# Mutating a nanobody against an S1 motif protein

The surface covered by this nanobody combined loops, short helices and strands, with hydrophobic side chains lying among acidic and basic ones. It belonged to an S1 motif domain-containing protein from Acidimicrobiales. No binder here was made or assayed, so all structures and binding effects are predictions.

Target sequence: MVEGTVVRVDKDEVLLDIGYKSEGVIPPRELPIRNGVDPSEIFAVGEKIEAVVLQREDKEGRLVLSKKRAQYERAWGGNRGDQRG

Starting nanobody: QVQLQESGGGLEQPGGSLRLSCATSGVTSGINLIGWYRQAPGKQRELVATFSRRKGPNYADFVEGRFTISRDNAKNTVYLQMNGLRPEDTAVYYCHALVQTTSLGDFEDYWGQGTQVTVSS

The predicted pose of the binder on its target:
């Protein structure tokens, strides 16, 4: 899991500043919103978001991130089928 | 537990009007986004209108100024005023809410059971 600060929100993606001069991109299908909802109705520049890295670097050097995956892992890792002992 | 209950659907003539209501309960803080989706037989569910805390009302292009979303905070109810109804507006209309669950940008969505709108030709 990584934490980043939202630096841009548009219809096609949410960009996070995740440190080390690196940006993470959350594509629309990895946001916890339904089709037709503009991400800017939910997210704003300057907000902190926790996300999971799906892919280390694309051809443009950005990390591909998932907010949906992060929510799933938090819910299941803490409360459900997570059996450690 | 968050619950959404729609009402106000029915049968109407082309050019007629209906007002849908979505009563909300079980929300301890504000709802970040609430709105209406519709699903006609054989089609995918599609966005009609939203009301968000950040931007207020927003509408799908096909609405063309015919529908108005509004909110009554005292009654915890969101309305969709539907004017100029057309046969293609025939669908089940669902209330949908998006509620933030953590300060790290986690959200959950909630749906009502739906209310049928039928516009006869």
């Amino acid at each position: 899991m990584v934490e980043g600060t939202v630096v841009r929100v548009d219809k096609d993606e949410v960009l996070l500043d995740i440190g080390y001069k690196s940006e993470g991109v959350i594509p629309p299908r990895e946001l916890p919103i339904r089709n037709g909802v503009d991400p800017s109705e939910i997210f704003a520049v300057g907000e902190k978001i926790e996300a999971v890295v799906l892919q280390r670097e694309d051809k443009e050097g950005r990390l591909v991130l998932s907010k949906k995956r992060a929510q799933y892992e938090r819910a299941w890792g803490g409360n459900r089928g997570d059996q450690r002992g | 537990q968050v619950q959404l209950q729609e009402s106000g659907g029915g049968l109407e003539q082309p050019g007629g009007s209906l007002r849908l209501s979505c009563a909300t309960s079980g929300v301890t803080s504000g709802i970040n986004l609430i709105g209406w989706y519709r699903q006609a037989p054989g089609k995918q569910r599609e966005l009609v209108a939203t009301f968000s805390r950040r931007k207020g009302p927003n509408y799908a292009d096909f609405v063309e100024g015919r529908f108005t979303i509004s909110r009554d905070n005292a009654k915890n109810t969101v309305y969709l005023q539907m004017n100029g109804l057309r046969p293609e507006d025939t669908a089940v209309y669902y209330c949908h809410a998006l509620v933030q669950t953590t300060s790290l940008g986690d959200f959950e969505d909630y749906w009502g059971q739906g209310t049928q709108v039928t516009v006869s030709s």

Numbering runs sequentially along each chain, without an antibody scheme. Each design was compared with the parent sequence, meaning the best design up to that point.

## N to Q at position 32, K to R at position 55

Binder N32, in CDR1, had no steady target contact, while K55, in CDR2, hydrogen-bonded to target S40 and lay against S40 and E41. Mutating them to Q and R left the ranking essentially unchanged, and the parent sequence stayed. Q32 only grazed target I42, and R55 kept the hydrogen bond, so these conservative swaps apparently added little.

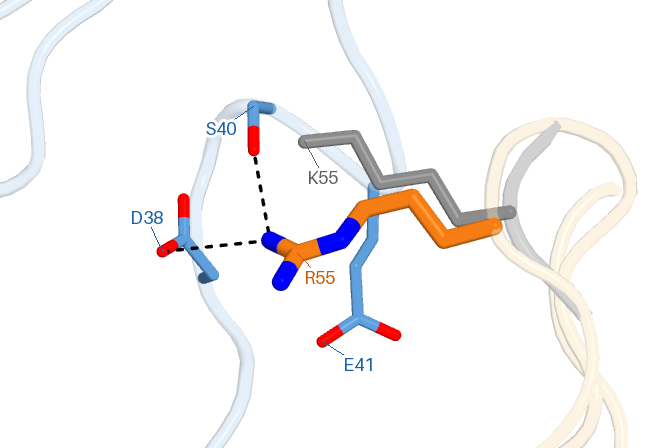
K to R at position 55 near target D38, S40 and E41, with the old side chain gray, the new one orange and target residues blue. Here and below, any dashes link polar atoms that lie close in one sampled model; some don't hold up in repeat predictions, and the text doesn't count them.

## R to L at position 54, F to L at position 107

Binder R54, in CDR2, touched target E41 and I42, hydrogen-bonded to the I42 backbone and formed a salt bridge with E47. F107, in CDR3, rested on target P32, I42 and F43, its backbone bonded to Q71. Leucine at both positions was predicted to boost binding, and this design became the parent sequence.

L54 gave up the polar bonds but spread across target E41, I42, F43 and A44. L107 lost only the I42 contact. Leucine plausibly suited this hydrophobic patch, although neither mutation could be credited alone.

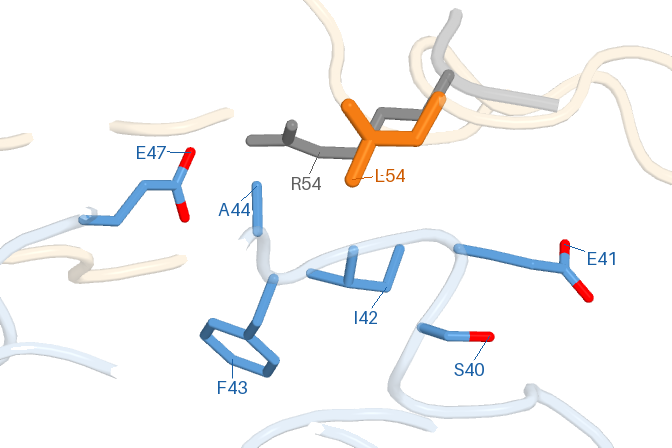
R to L at position 54, beside target E41, I42, F43, A44 and E47.

## L to R at position 54, S to R at position 103

Binder L54 covered target E41 through A44, and S103, in CDR3, brushed K48. With arginine at both, the design ranked lower and was dropped. R54 regained its polar bonds but lost F43, while R103 still hardly reached K48. Lost hydrophobic contact or extra positive charge near that lysine could have been responsible.

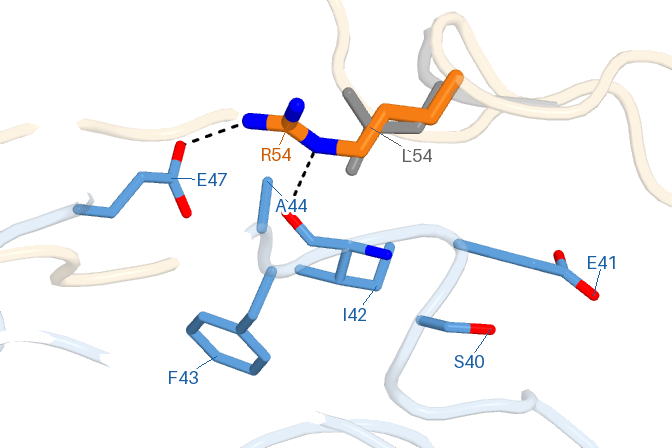
L to R at position 54, with target E41 through A44 and E47.

## Q to R at position 100, D to Y at position 109

In the parent sequence's CDR3, Q100 had no lasting contact and D109 only skimmed target R34. The design with R100 and Y109 ranked higher, and both mutations were carried forward.

R100 formed a salt bridge with target E47. Y109 lay against I33 and R34 and hydrogen-bonded to the R34 backbone. These gains seemingly outweighed the contacts lost by binder Y37, N58 and W111.

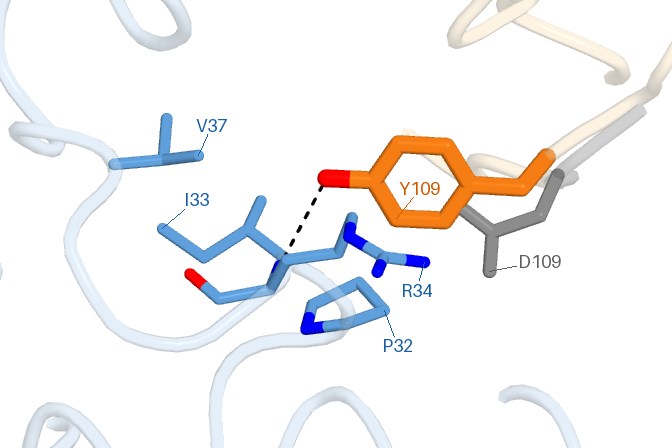
D to Y at position 109, by target I33 and R34.

## Y to F at position 109

This mutation removed just the hydroxyl from binder Y109, which engaged target I33 and R34. It was predicted to diminish binding sharply and was not kept. F109 still touched both residues, plus P32, but the bond to the R34 backbone disappeared. The hydroxyl therefore probably anchored the ring in a way that packing could not replace.

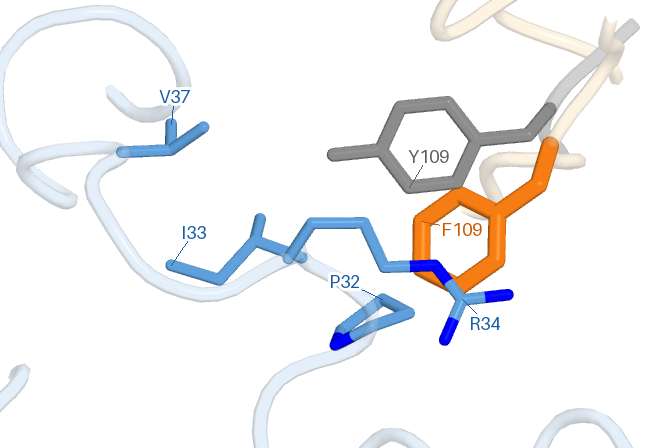
Y to F at position 109, among target P32, I33 and R34.

## S to D at position 103, E to L at position 108

Binder S103 and E108 sat at the interface's fringe, just reaching target K48 and Q71, respectively. The D103 and L108 design ranked far lower and was discarded. It had no reliable binding pose, which such light original contacts did not explain.

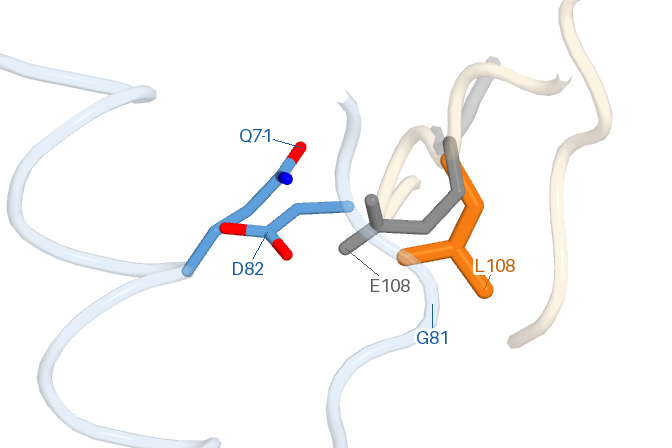
E to L at position 108, near target Q71.

## L to Y at position 33, Y to L at position 109

Binder L33, in CDR1, contacted target V37 and I42, while Y109 held I33 and R34. Exchanging their residue types sent the design far lower in the ranking, so the parent sequence remained.

Y33 added target E41, but binder N32 lost its hold on I42. L109 touched target P32 and I33 without bonding to R34. That echoed the phenylalanine result, though Y33 may have contributed.

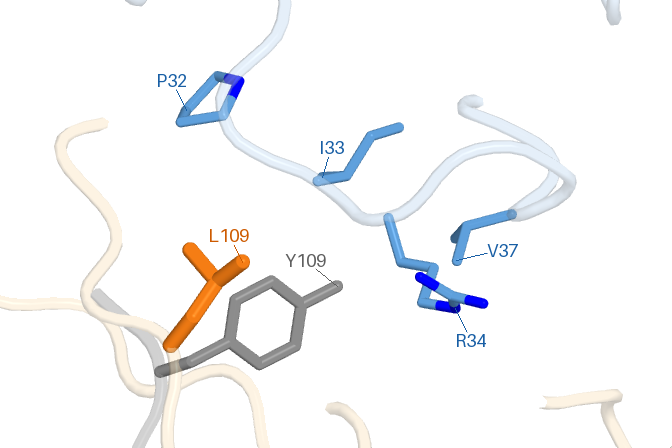
Y to L at position 109, facing target P32, I33 and R34.

## L to R at position 54, L to F at position 107

Binder L54 spanned target E41 through A44, and L107 sat on P32 and F43. Restoring the original R and F was predicted to diminish binding greatly, and the leucines stayed. No dependable pose emerged, suggesting that the parent sequence relied on at least one of them.

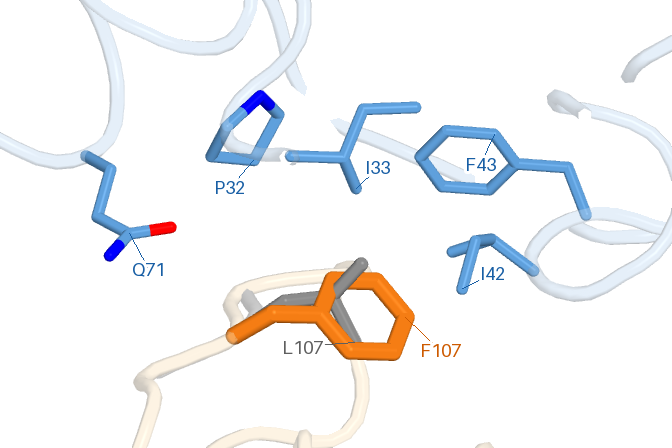
L to F at position 107, with target P32, I42, F43 and Q71.

## R to P at position 53, K to R at position 55

In CDR2, R53 lightly touched target I42 and E47, and K55 leaned on S40 and E41. The P53 and R55 design ranked much lower and was set aside.

R55 gained a salt bridge to target D38, but P53 made no steady contact and neighboring L54 lost I42 and F43. Since R55 had been tolerated earlier, proline distorting the loop was the likelier cause.

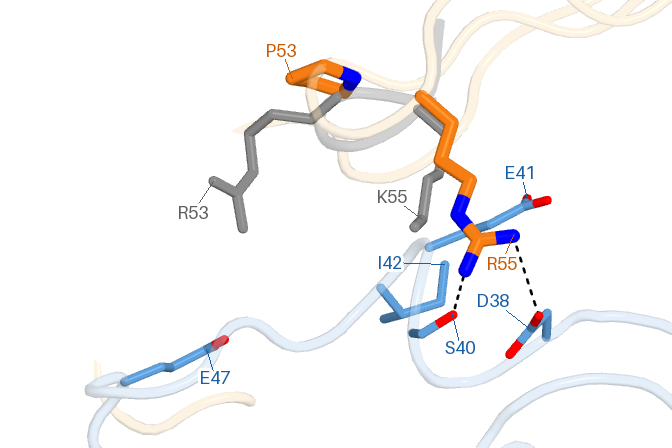
R to P at position 53 and K to R at position 55, near target D38, S40, E41, I42 and E47.

## L to I at position 104, L to G at position 107

Binder L104, in CDR3, rested on target E50, and its backbone hydrogen-bonded to the E50 backbone and to K67. L107 covered target P32 and F43. With I104 and G107, the design ranked far lower and was dropped. No convincing pose was found, perhaps because glycine removed hydrophobic contact or isoleucine's branching disturbed the backbone pairing.

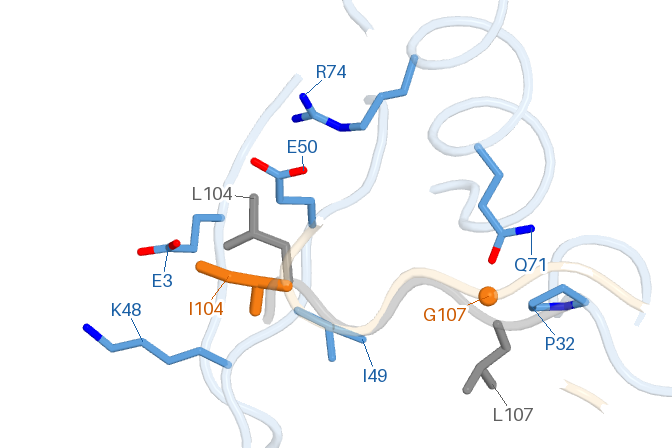
L to I at position 104 and L to G at position 107, with target P32, E50 and Q71.

## L to Y at position 107

Here tyrosine alone replaced binder L107, which lay on target P32 and F43. A large drop in predicted binding followed, and leucine was retained. Yet Y107 kept the old contacts, added target I42 and hydrogen-bonded to E47. The contacts did not explain the result, though a bulky ring may have fitted poorly, consistent with the phenylalanine designs.

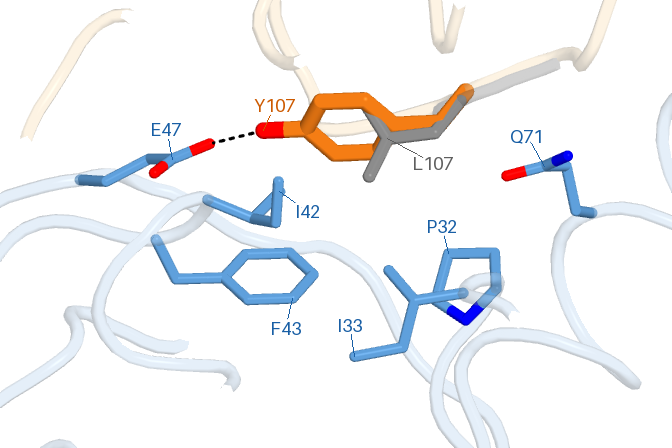
L to Y at position 107, among target P32, I42, F43, E47 and Q71.

## T to I at position 102, G to E at position 105

In CDR3, T102 had no steady contact, and G105 passed close to target K48, K67 and Q71. Introducing I102 and E105 ranked the design much lower, leaving the parent sequence in place. The pose was too uncertain to interpret, but glutamate might have been repelled by nearby target E47 or E50.

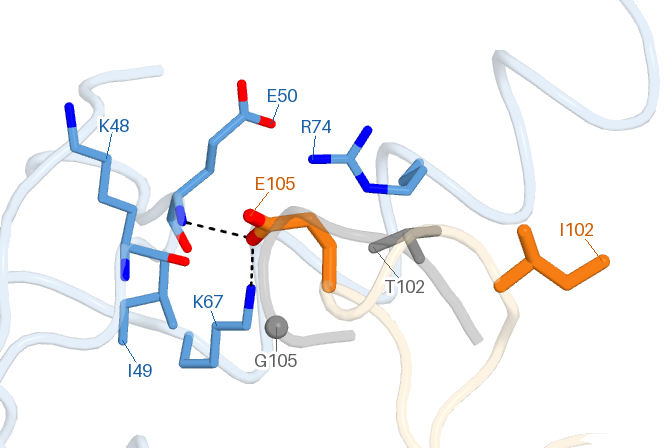
T to I at position 102 and G to E at position 105, near target K48, E50 and K67.

## L to S at position 104

Binder L104, with its packing on target E50 and backbone bonds to E50 and K67, became serine. This mutation was predicted to diminish binding severely and was rejected. No trustworthy pose remained. Serine can make the same backbone bonds, so leucine's side chain probably helped seat the loop.

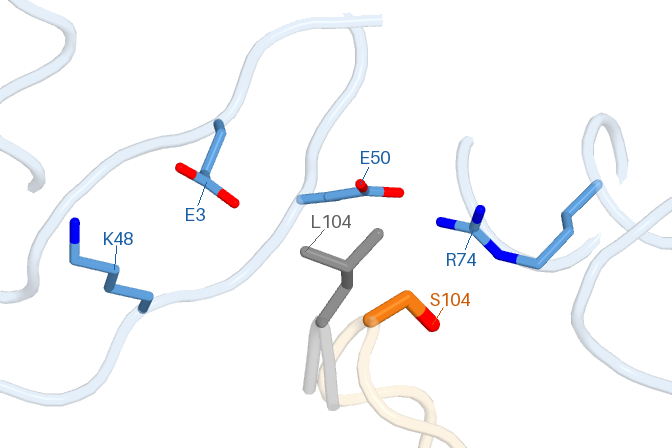
L to S at position 104, beside target E3 and E50.

## G to N at position 105

Binder G105, which only grazed target K48, K67 and Q71, became asparagine. The design ranked higher and took over as the parent sequence.

N105 touched target F43 and hydrogen-bonded to E47 and the K48 backbone. A small neutral amide can donate bonds to both kinds of partner, which likely suited this spot. Binder R53 replaced R100 in the salt bridge with E47, while L104 gained target E3 but lost its backbone bond to E50.

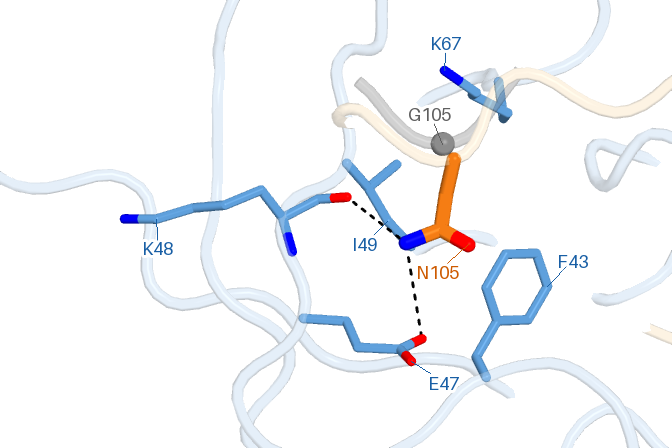
G to N at position 105, with target F43, E47 and K48.

## L to R at position 54, L to F at position 107, alongside N105

Binder L54, on target E41 through A44, and L107, on P32 and F43, were reverted in the new parent sequence. The design ranked far lower and was not adopted. With no credible pose, N105 apparently could not compensate for losing the leucine pair.

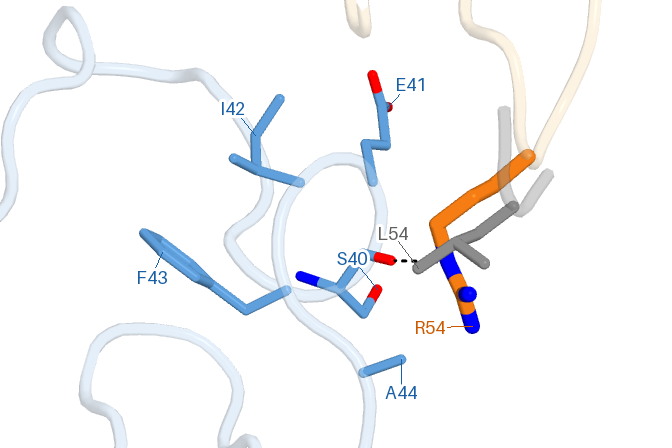
L to R at position 54, near target S40 through A44.

## L to F at position 98, S to P at position 103

Binder L98, in CDR3, contacted target I42, and S103 skimmed K48. Together, F98 and P103 were predicted to diminish binding strongly, so neither was kept. The pose was unreliable; crowding by the ring or a proline-constrained loop were both possible causes.

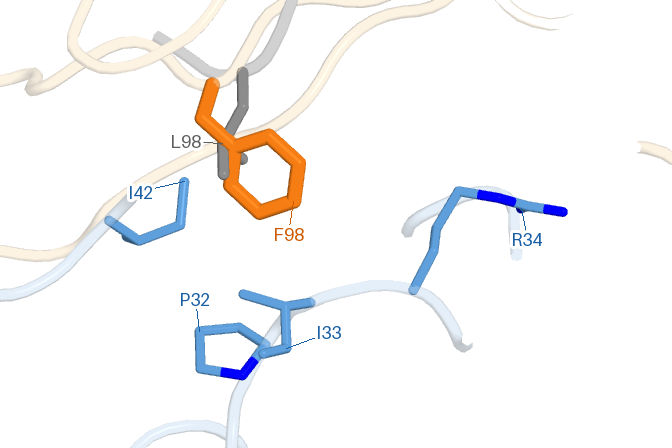
L to F at position 98, near target I33 and I42.

## N to G at position 105, Y to Q at position 109

Binder N105 bonded to target E47 and the K48 backbone, and Y109 to the R34 backbone. Replacing them with G and Q ranked the design far lower, and the parent sequence stood. Both new residues made only glancing contacts, and binder R53 lost its bonds to target I42 and E47. Two polar anchors had probably been removed at once.

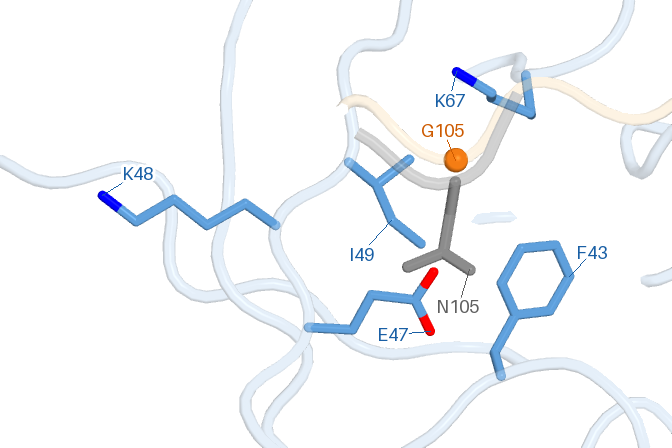
N to G at position 105, beside target F43, E47 and K48.

## The resulting nanobody

The best design carried L54, R100, N105, L107 and Y109. It ranked far higher than the starting nanobody, with a moderately confident predicted interface.

Final sequence: QVQLQESGGGLEQPGGSLRLSCATSGVTSGINLIGWYRQAPGKQRELVATFSRLKGPNYADFVEGRFTISRDNAKNTVYLQMNGLRPEDTAVYYCHALVRTTSLNDLEYYWGQGTQVTVSS

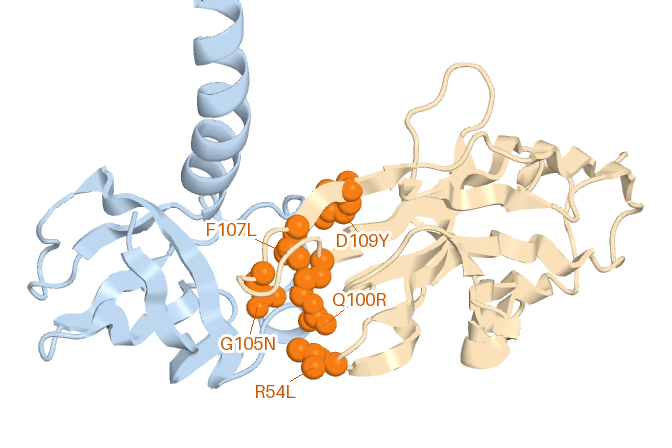
The final complex, with the target pale blue, the binder pale orange and side chains that differ from the start as orange spheres.

## What this target wants from a binder

The predictions favored leucines at binder positions 54 and 107, together covering target P32, I42, F43 and A44, and leucine at 104 against E3 and E50. They also favored side chains that both packed and hydrogen-bonded to the target backbone: asparagine at 105 for K48 and tyrosine at 109 for R34. Binder R53 and D106 supplied salt bridges, to target E47 and to K67 and R74 respectively, though their individual value was never isolated.

The predictions argued against losing the hydroxyl-bearing ring at 109, serine at 104 and tyrosine at 107. Less directly, since other mutations accompanied them, they disfavored arginine at 54, phenylalanine at 107, glutamate at 105 and proline at 53 or 103.